# Editing a nanobody against a gamma-butyrobetaine hydroxylase-like domain

The starting design was a 124-residue nanobody modelled against a gamma-butyrobetaine hydroxylase-like N-terminal domain-containing protein.

Target sequence: MKPPRELRVSSDRSDMIVSFPEQEPVALSAEFLRVVSPSAEVQGHSPDQRITVPGKRRVTIARVEPVGNYAVRIVFSDGHQSGIYTWVYLHELVTKKDEKWQGYLDELKEKGLSRGD

Starting nanobody: QVQLQESGGGLVQPGGSLRLSCAASGFTFNDYAMSWVRQAPGEGREWVSDISYSGSLTAYADSVKGRFTIARDNVKNTLYLLMDSLKSDDTAVYYCARIPGNVLQPGKTQYEHWGQGTQVTVSS

A model of the two together, with the target as the first chain:
Amino acid sequence: MKPPRELRVSSDRSDMIVSFPEQEPVALSAEFLRVVSPSAEVQGHSPDQRITVPGKRRVTIARVEPVGNYAVRIVFSDGHQSGIYTWVYLHELVTKKDEKWQGYLDELKEKGLSRGD
Amino acid sequence: QVQLQESGGGLVQPGGSLRLSCAASGFTFNDYAMSWVRQAPGEGREWVSDISYSGSLTAYADSVKGRFTIARDNVKNTLYLLMDSLKSDDTAVYYCARIPGNVLQPGKTQYEHWGQGTQVTVSS
């Protein structure tokens, strides 16, 4: 997988703009990135272990740290930093953003949880 | 190993032009975003310009916008900085650097593997 042309954190740190070759740039919100984090804390070892993470409406990206030539680690304002976002996973996120976001909102509603304030 | 070597600096009069080159070896050059950064005497390093791995996306510091052009030749593994309308404030050592992960972030963009630098002196 070739790396993105650019990964840019917005000036207010609320978004990461992901630019893959021959594709339009896609903004992924810090909240979205946080709630789909590919960390064991969020994903577990199987789909039935996955956690619906509430209360992340105001989360921002504190920093992004390159990992080898294949991924980044994202450090969030809430202290979460255990997710390693590979280029493959970022491409999946940009491709399925709306589907995954709506799924998250549906899960919050089903479980009586909220994005917080 | 990863090597970056800058050249093309020199003494130039205000209003003059220079072209800096950065020869890259030891890695797959066309997989990486690259940067020019400069350091004036007694000052910290100042970001000058970035270019995406393909060359299609560029960004410039406000202080050089309209006067400097970043470019790359992925066949020759060379990064360039074309500097026009030089001013005394442009006097600095200019470095090229590789941007790991092609990640740009406010005040926290990381640079890995620096060249030795090339001196640009703009004097009246």

Residues are numbered sequentially along each chain, not by an antibody scheme. All structures, and every judgment of whether binding rose, fell or held, were computed rather than measured.

The nanobody held on mainly through its CDR3 loop, which lay along a target strand. Binder N102 formed a backbone hydrogen bond with target L7, and binder L104 paired likewise with L7 and V9 while resting against E6 and R8. Nearby, binder P100 met target P66, V103 covered L7 and V64, Q105 lay against V9 and V64, and P106 reached V9 and R13. From CDR2, Y53 leaned on target R5.

Each candidate was compared with the template, meaning the best design up to that point.

## 1. L104V

The L104V variant was predicted to be a weaker binder than the template. Leucine had rested on target E6 and R8 at the centre of the paired CDR3 segment. The shorter valine gave no reliable pose in this background, so the loss could not be traced to a particular contact.

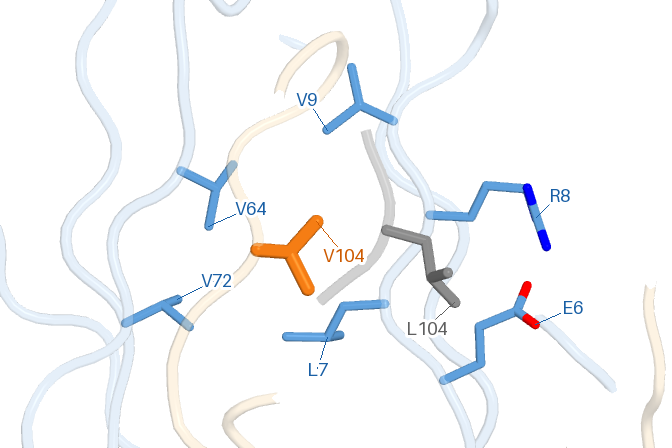
L104V is laid onto the template's pose near target E6, L7 and R8, with the old side chain gray, the new one orange and target residues blue. Each close-up shows one of several predicted models, with close polar atoms joined by dashes; the discussion ignores those that don't recur across predictions.

## 2. P106L

Built from the same template, P106L was the much weaker binder in the prediction. This CDR3 proline had sat against target V9, its backbone hydrogen-bonded to R13. The variant could not be placed with confidence, but proline restricts backbone motion, and its removal may have loosened the loop.

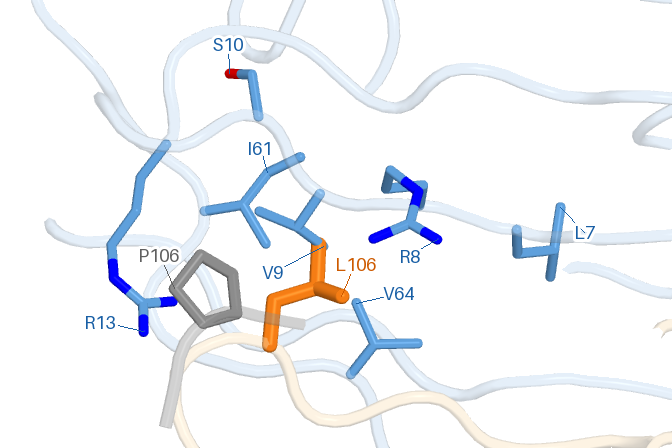
P106L is overlaid on the template's pose beside target V9, S10 and R13.

## 3. N30D+S52W

With N30D+S52W included, the binder was expected to underperform the template by a wide margin. Neither N30 in CDR1 nor S52 in CDR2 had made steady contact with the target, and the variant's pose was uncertain. The added charge, the bulky ring or both could have been responsible.

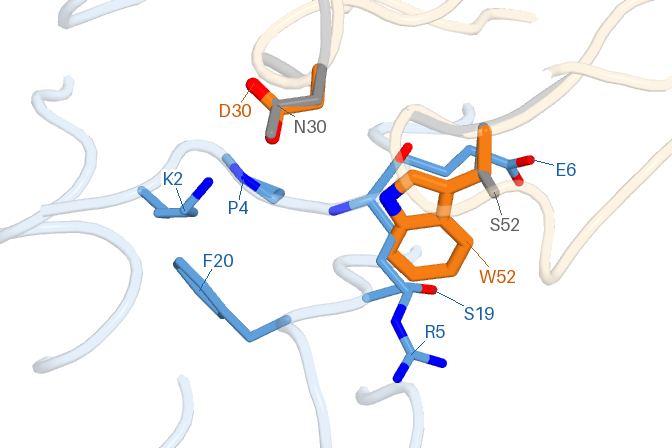
N30D+S52W is laid onto the template's pose near target P4, R5 and E6.

## 4. L57Q+L104N

The L57Q+L104N candidate was modelled as a far weaker binder than the template. L57 in CDR2 had only grazed target E6, whereas L104 had lain across E6 and R8. No dependable pose emerged. Polar amides may be poor substitutes for these hydrocarbon side chains, although the edits were not tested separately.

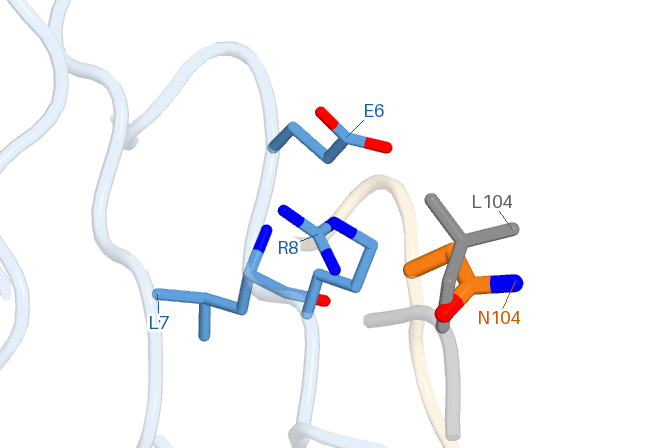
L104N is shown with target E6, L7 and R8.

## 5. G101L

G101L was made from the template and was computed to be the weaker binder. The CDR3 glycine had just brushed target L7, and the variant had no trustworthy placement. A leucine side chain might have crowded the loop or disfavored a bend that glycine allows.

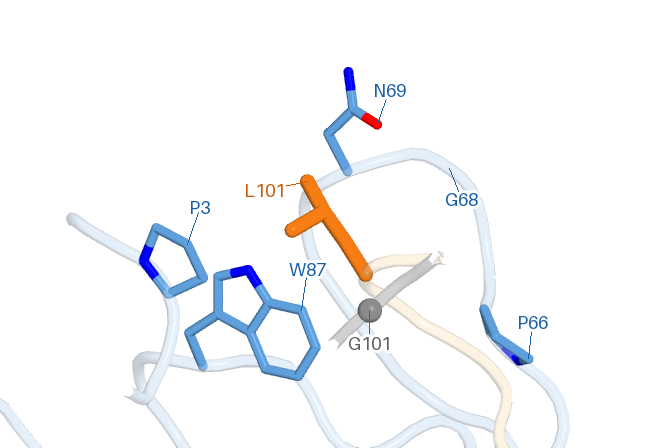
G101L is overlaid on the template's pose near target P66, G68 and N69.

## 6. L104W

Carrying L104W, the binder was predicted to fall far short of the template. Leucine had fitted against target E6 and R8, but tryptophan yielded no convincing pose. Its large ring was perhaps hard to accommodate while the backbones stayed paired. The starting design remained the template.

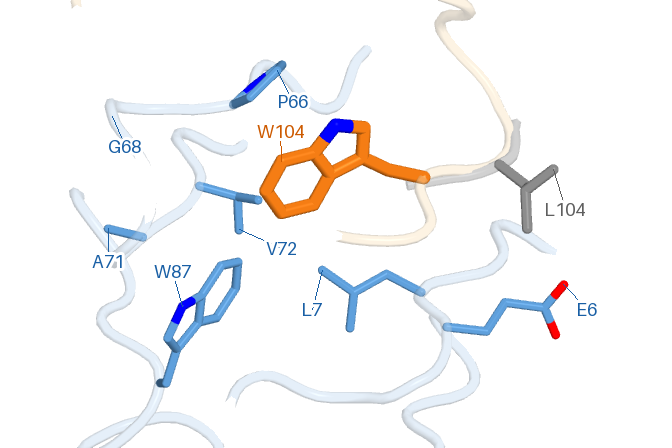
L104W is shown with target residues including E6, L7, P66 and W87.

## 7. D31R+V103I

The D31R+V103I variant was a stronger binder than the template in the prediction. In CDR3, V103 had touched target L7 and V64, while the larger I103 covered V64 and P66, plausibly a better fit to that hydrophobic patch. In CDR1, D31 had lacked a steady contact, and R31 now sat near target R5, a normally unfavorable meeting of like charges.

Elsewhere, binder D50 gained a salt bridge to target R8, and binder Y53 and L57 gained backbone hydrogen bonds to E6 and R8, respectively. Binder P100 left target P66. Neither edit could be credited alone, and both entered the template.

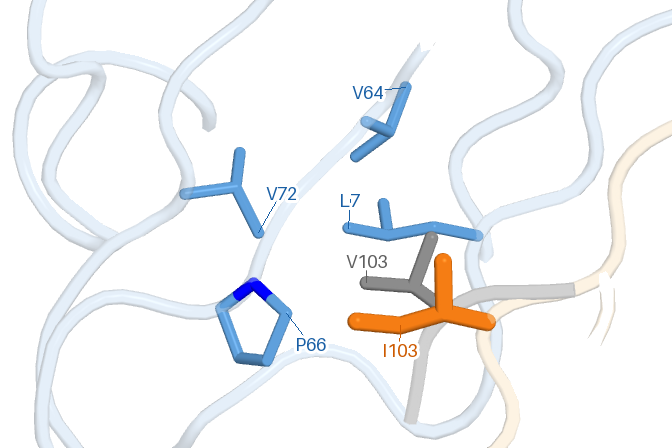
V103I is shown among target L7, V64, P66 and V72.

## 8. L104F

Built from the new template, L104F was modelled as much the weaker binder. Leucine's seat on target E6 and R8 gave way to an uncertain pose. Together with the tryptophan result, this suggested that the site had little room for an aromatic ring.

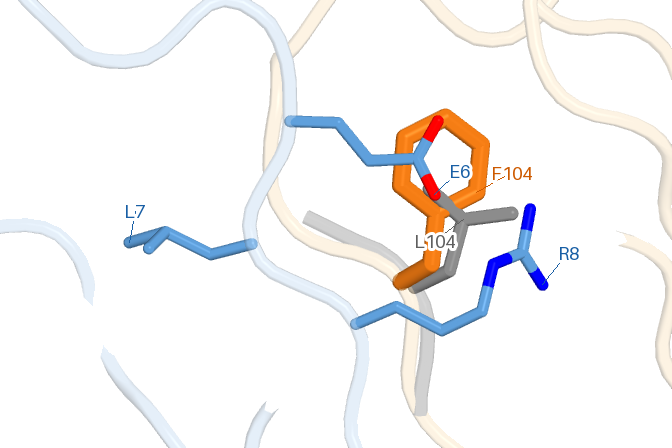
L104F is shown beside target E6, L7 and R8.

## 9. L104V

With L104V added to D31R+V103I, the binder was expected to outbind the template. Valine kept leucine's contacts with target E6 and R8 and its backbone pairing with L7 and V9, while binder L57 lost its hydrogen bond to R8.

These contacts did not explain the gain. Valine's preference for strand conformations may have helped, but the same edit had hurt the starting design, so any benefit apparently depended on the accompanying residues. V104 was carried forward.

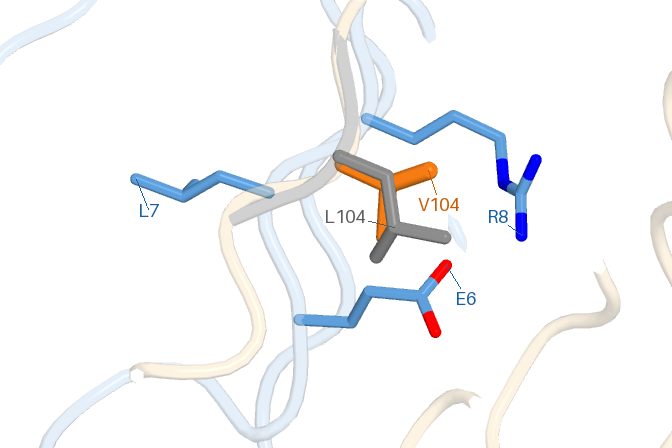
L104V is shown against target E6, L7 and R8.

## 10. Y53L

The Y53L variant was predicted to be a far weaker binder than the template. The CDR2 tyrosine had lain against target R5 and E6, with a backbone hydrogen bond to E6. Leucine retained only the R5 contact, suggesting that the broad ring helped seat CDR2 against the strand.

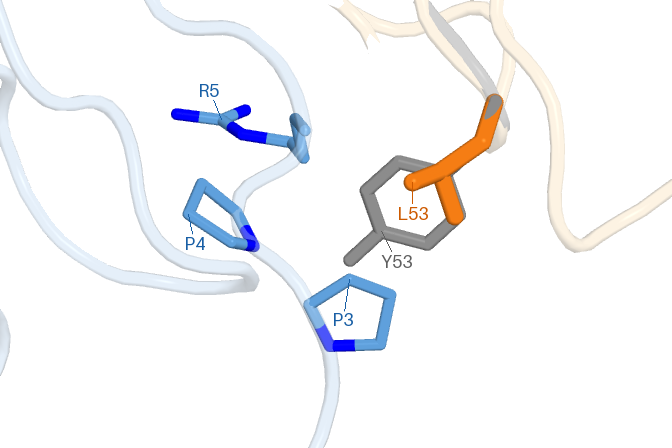
Y53L is shown near target P3, P4 and R5, with the old binder laid onto the new pose.

## 11. I51Q

I51Q was introduced into the template, and its computed binding was neither stronger nor weaker. Both side chains at this CDR2 position only skimmed target R8, which probably explained the tolerance. The template kept I51.

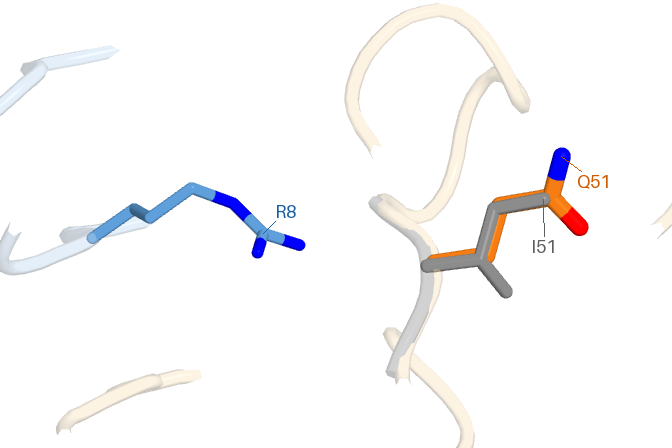
I51Q is shown with target R8.

## 12. Q110N

Once Q110N was included, the binder was predicted to outbind the template. Neither glutamine nor the shorter asparagine at this CDR3 position touched the target steadily, and binder Q105 lost its contact with target V9. The contacts offered no explanation, though an effect on loop shape was possible. N110 joined the template.

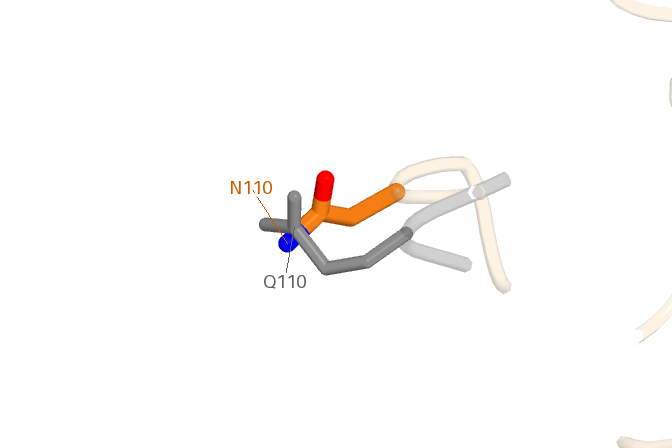
Q110N is shown with no target residue close enough to draw.

## 13. R31Y+L57V

The R31Y+L57V candidate was computed to be a much weaker binder than the template. Binder position 31 still grazed target R5, and position 57 still rested on R8. Binder Q105 regained target V9, but Y53 lost its backbone hydrogen bond to E6. CDR2 may have shifted, though the decline could not be assigned to either edit.

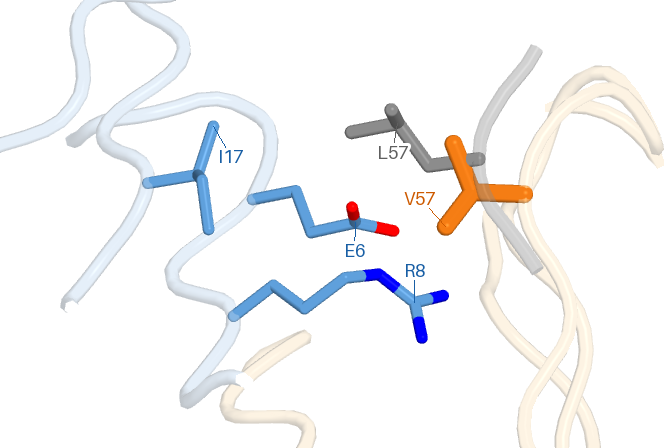
L57V is shown near target E6, R8 and I17.

## 14. V104L

V104L restored leucine to the template and gave by far the weaker binder in the prediction. The contacts with target E6 and R8 and the backbone pairing persisted. Binder L57 and K108 even gained backbone hydrogen bonds to target R8 and R63, respectively, and Q105 regained V9. Extra contacts thus did not guarantee a better design, and they left the preference for valine in this background unexplained.

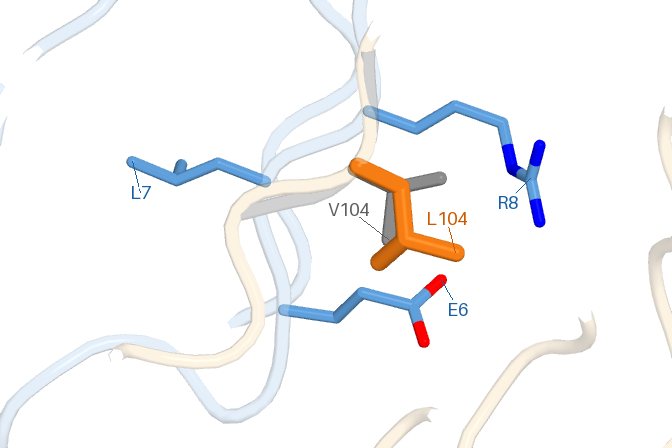
V104L is shown alongside target E6, L7 and R8.

## 15. L57W

With L57W in place, the binder was expected to trail far behind the template. Tryptophan lay on target R8 as leucine had, and binder Q105 regained V9. No lost contact accounted for the drop, although the ring may have been too bulky beside R8.

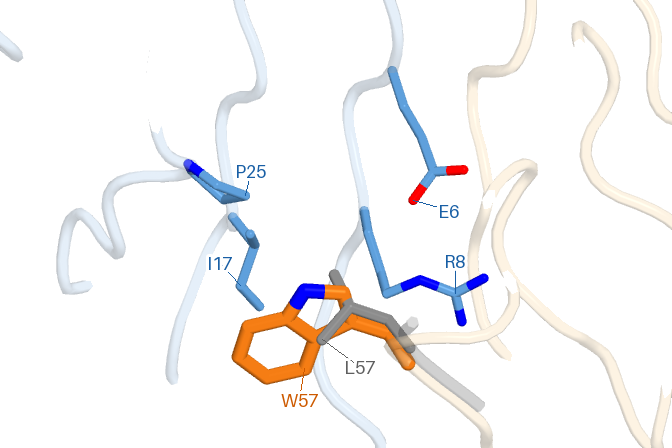
L57W is shown with target E6, R8, I17 and P25.

## 16. L57A

The L57A variant was about level with the template in predicted binding. Alanine still touched target R8, so leucine's length seemed dispensable. Binder Q105 regained V9, and Y53 lost its backbone hydrogen bond to E6, implying that this loss alone had not caused the decline in candidate 13. The template kept L57.

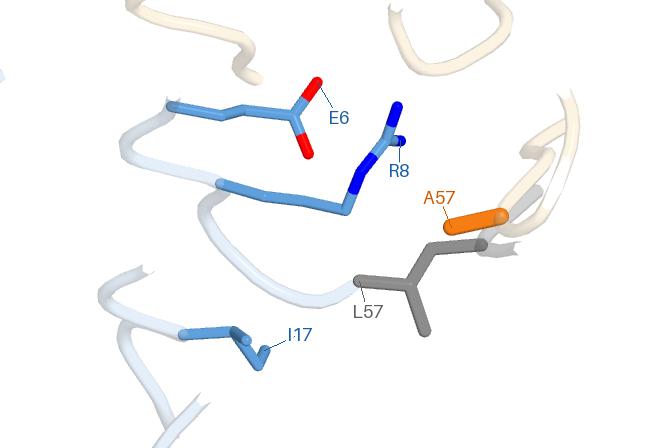
L57A is shown beside target E6, R8 and I17.

## The resulting design and what the target favors

The best design was candidate 12, carrying D31R+V103I+L104V+Q110N. It was predicted to bind far better than the start, with a confidently modelled interface.

Final nanobody: QVQLQESGGGLVQPGGSLRLSCAASGFTFNRYAMSWVRQAPGEGREWVSDISYSGSLTAYADSVKGRFTIARDNVKNTLYLLMDSLKSDDTAVYYCARIPGNIVQPGKTNYEHWGQGTQVTVSS

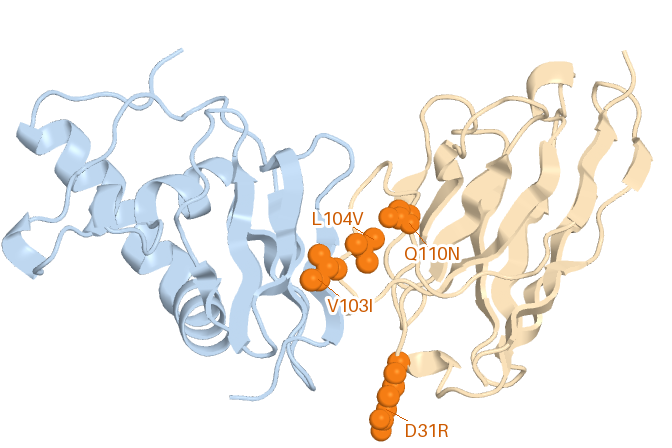
The whole final complex is shown with the target pale blue, the binder pale orange and the side chains that differ from the start as orange spheres.

The predictions favored a CDR3 that paired its backbone with target L7 and V9 through N102 and V104. Around that pairing, hydrophobic I103 covered target V64 and P66, Q105 hydrogen-bonded to the backbone of V64, and P106 rested on V9, S11 and R13. Position 104 called for a compact aliphatic side chain, with valine preferred to leucine only once D31R+V103I was present. Asparagine was favored at 110 despite making no steady contact.

In CDR2, the favored design placed aromatic Y53 over target R5 and E6, and acidic D50 against R8. Binder position 57 accepted leucine or alanine, and 51 tolerated glutamine. The predictions argued against aromatic rings at 104, tryptophan at 57, and leucine in place of Y53, G101 or P106.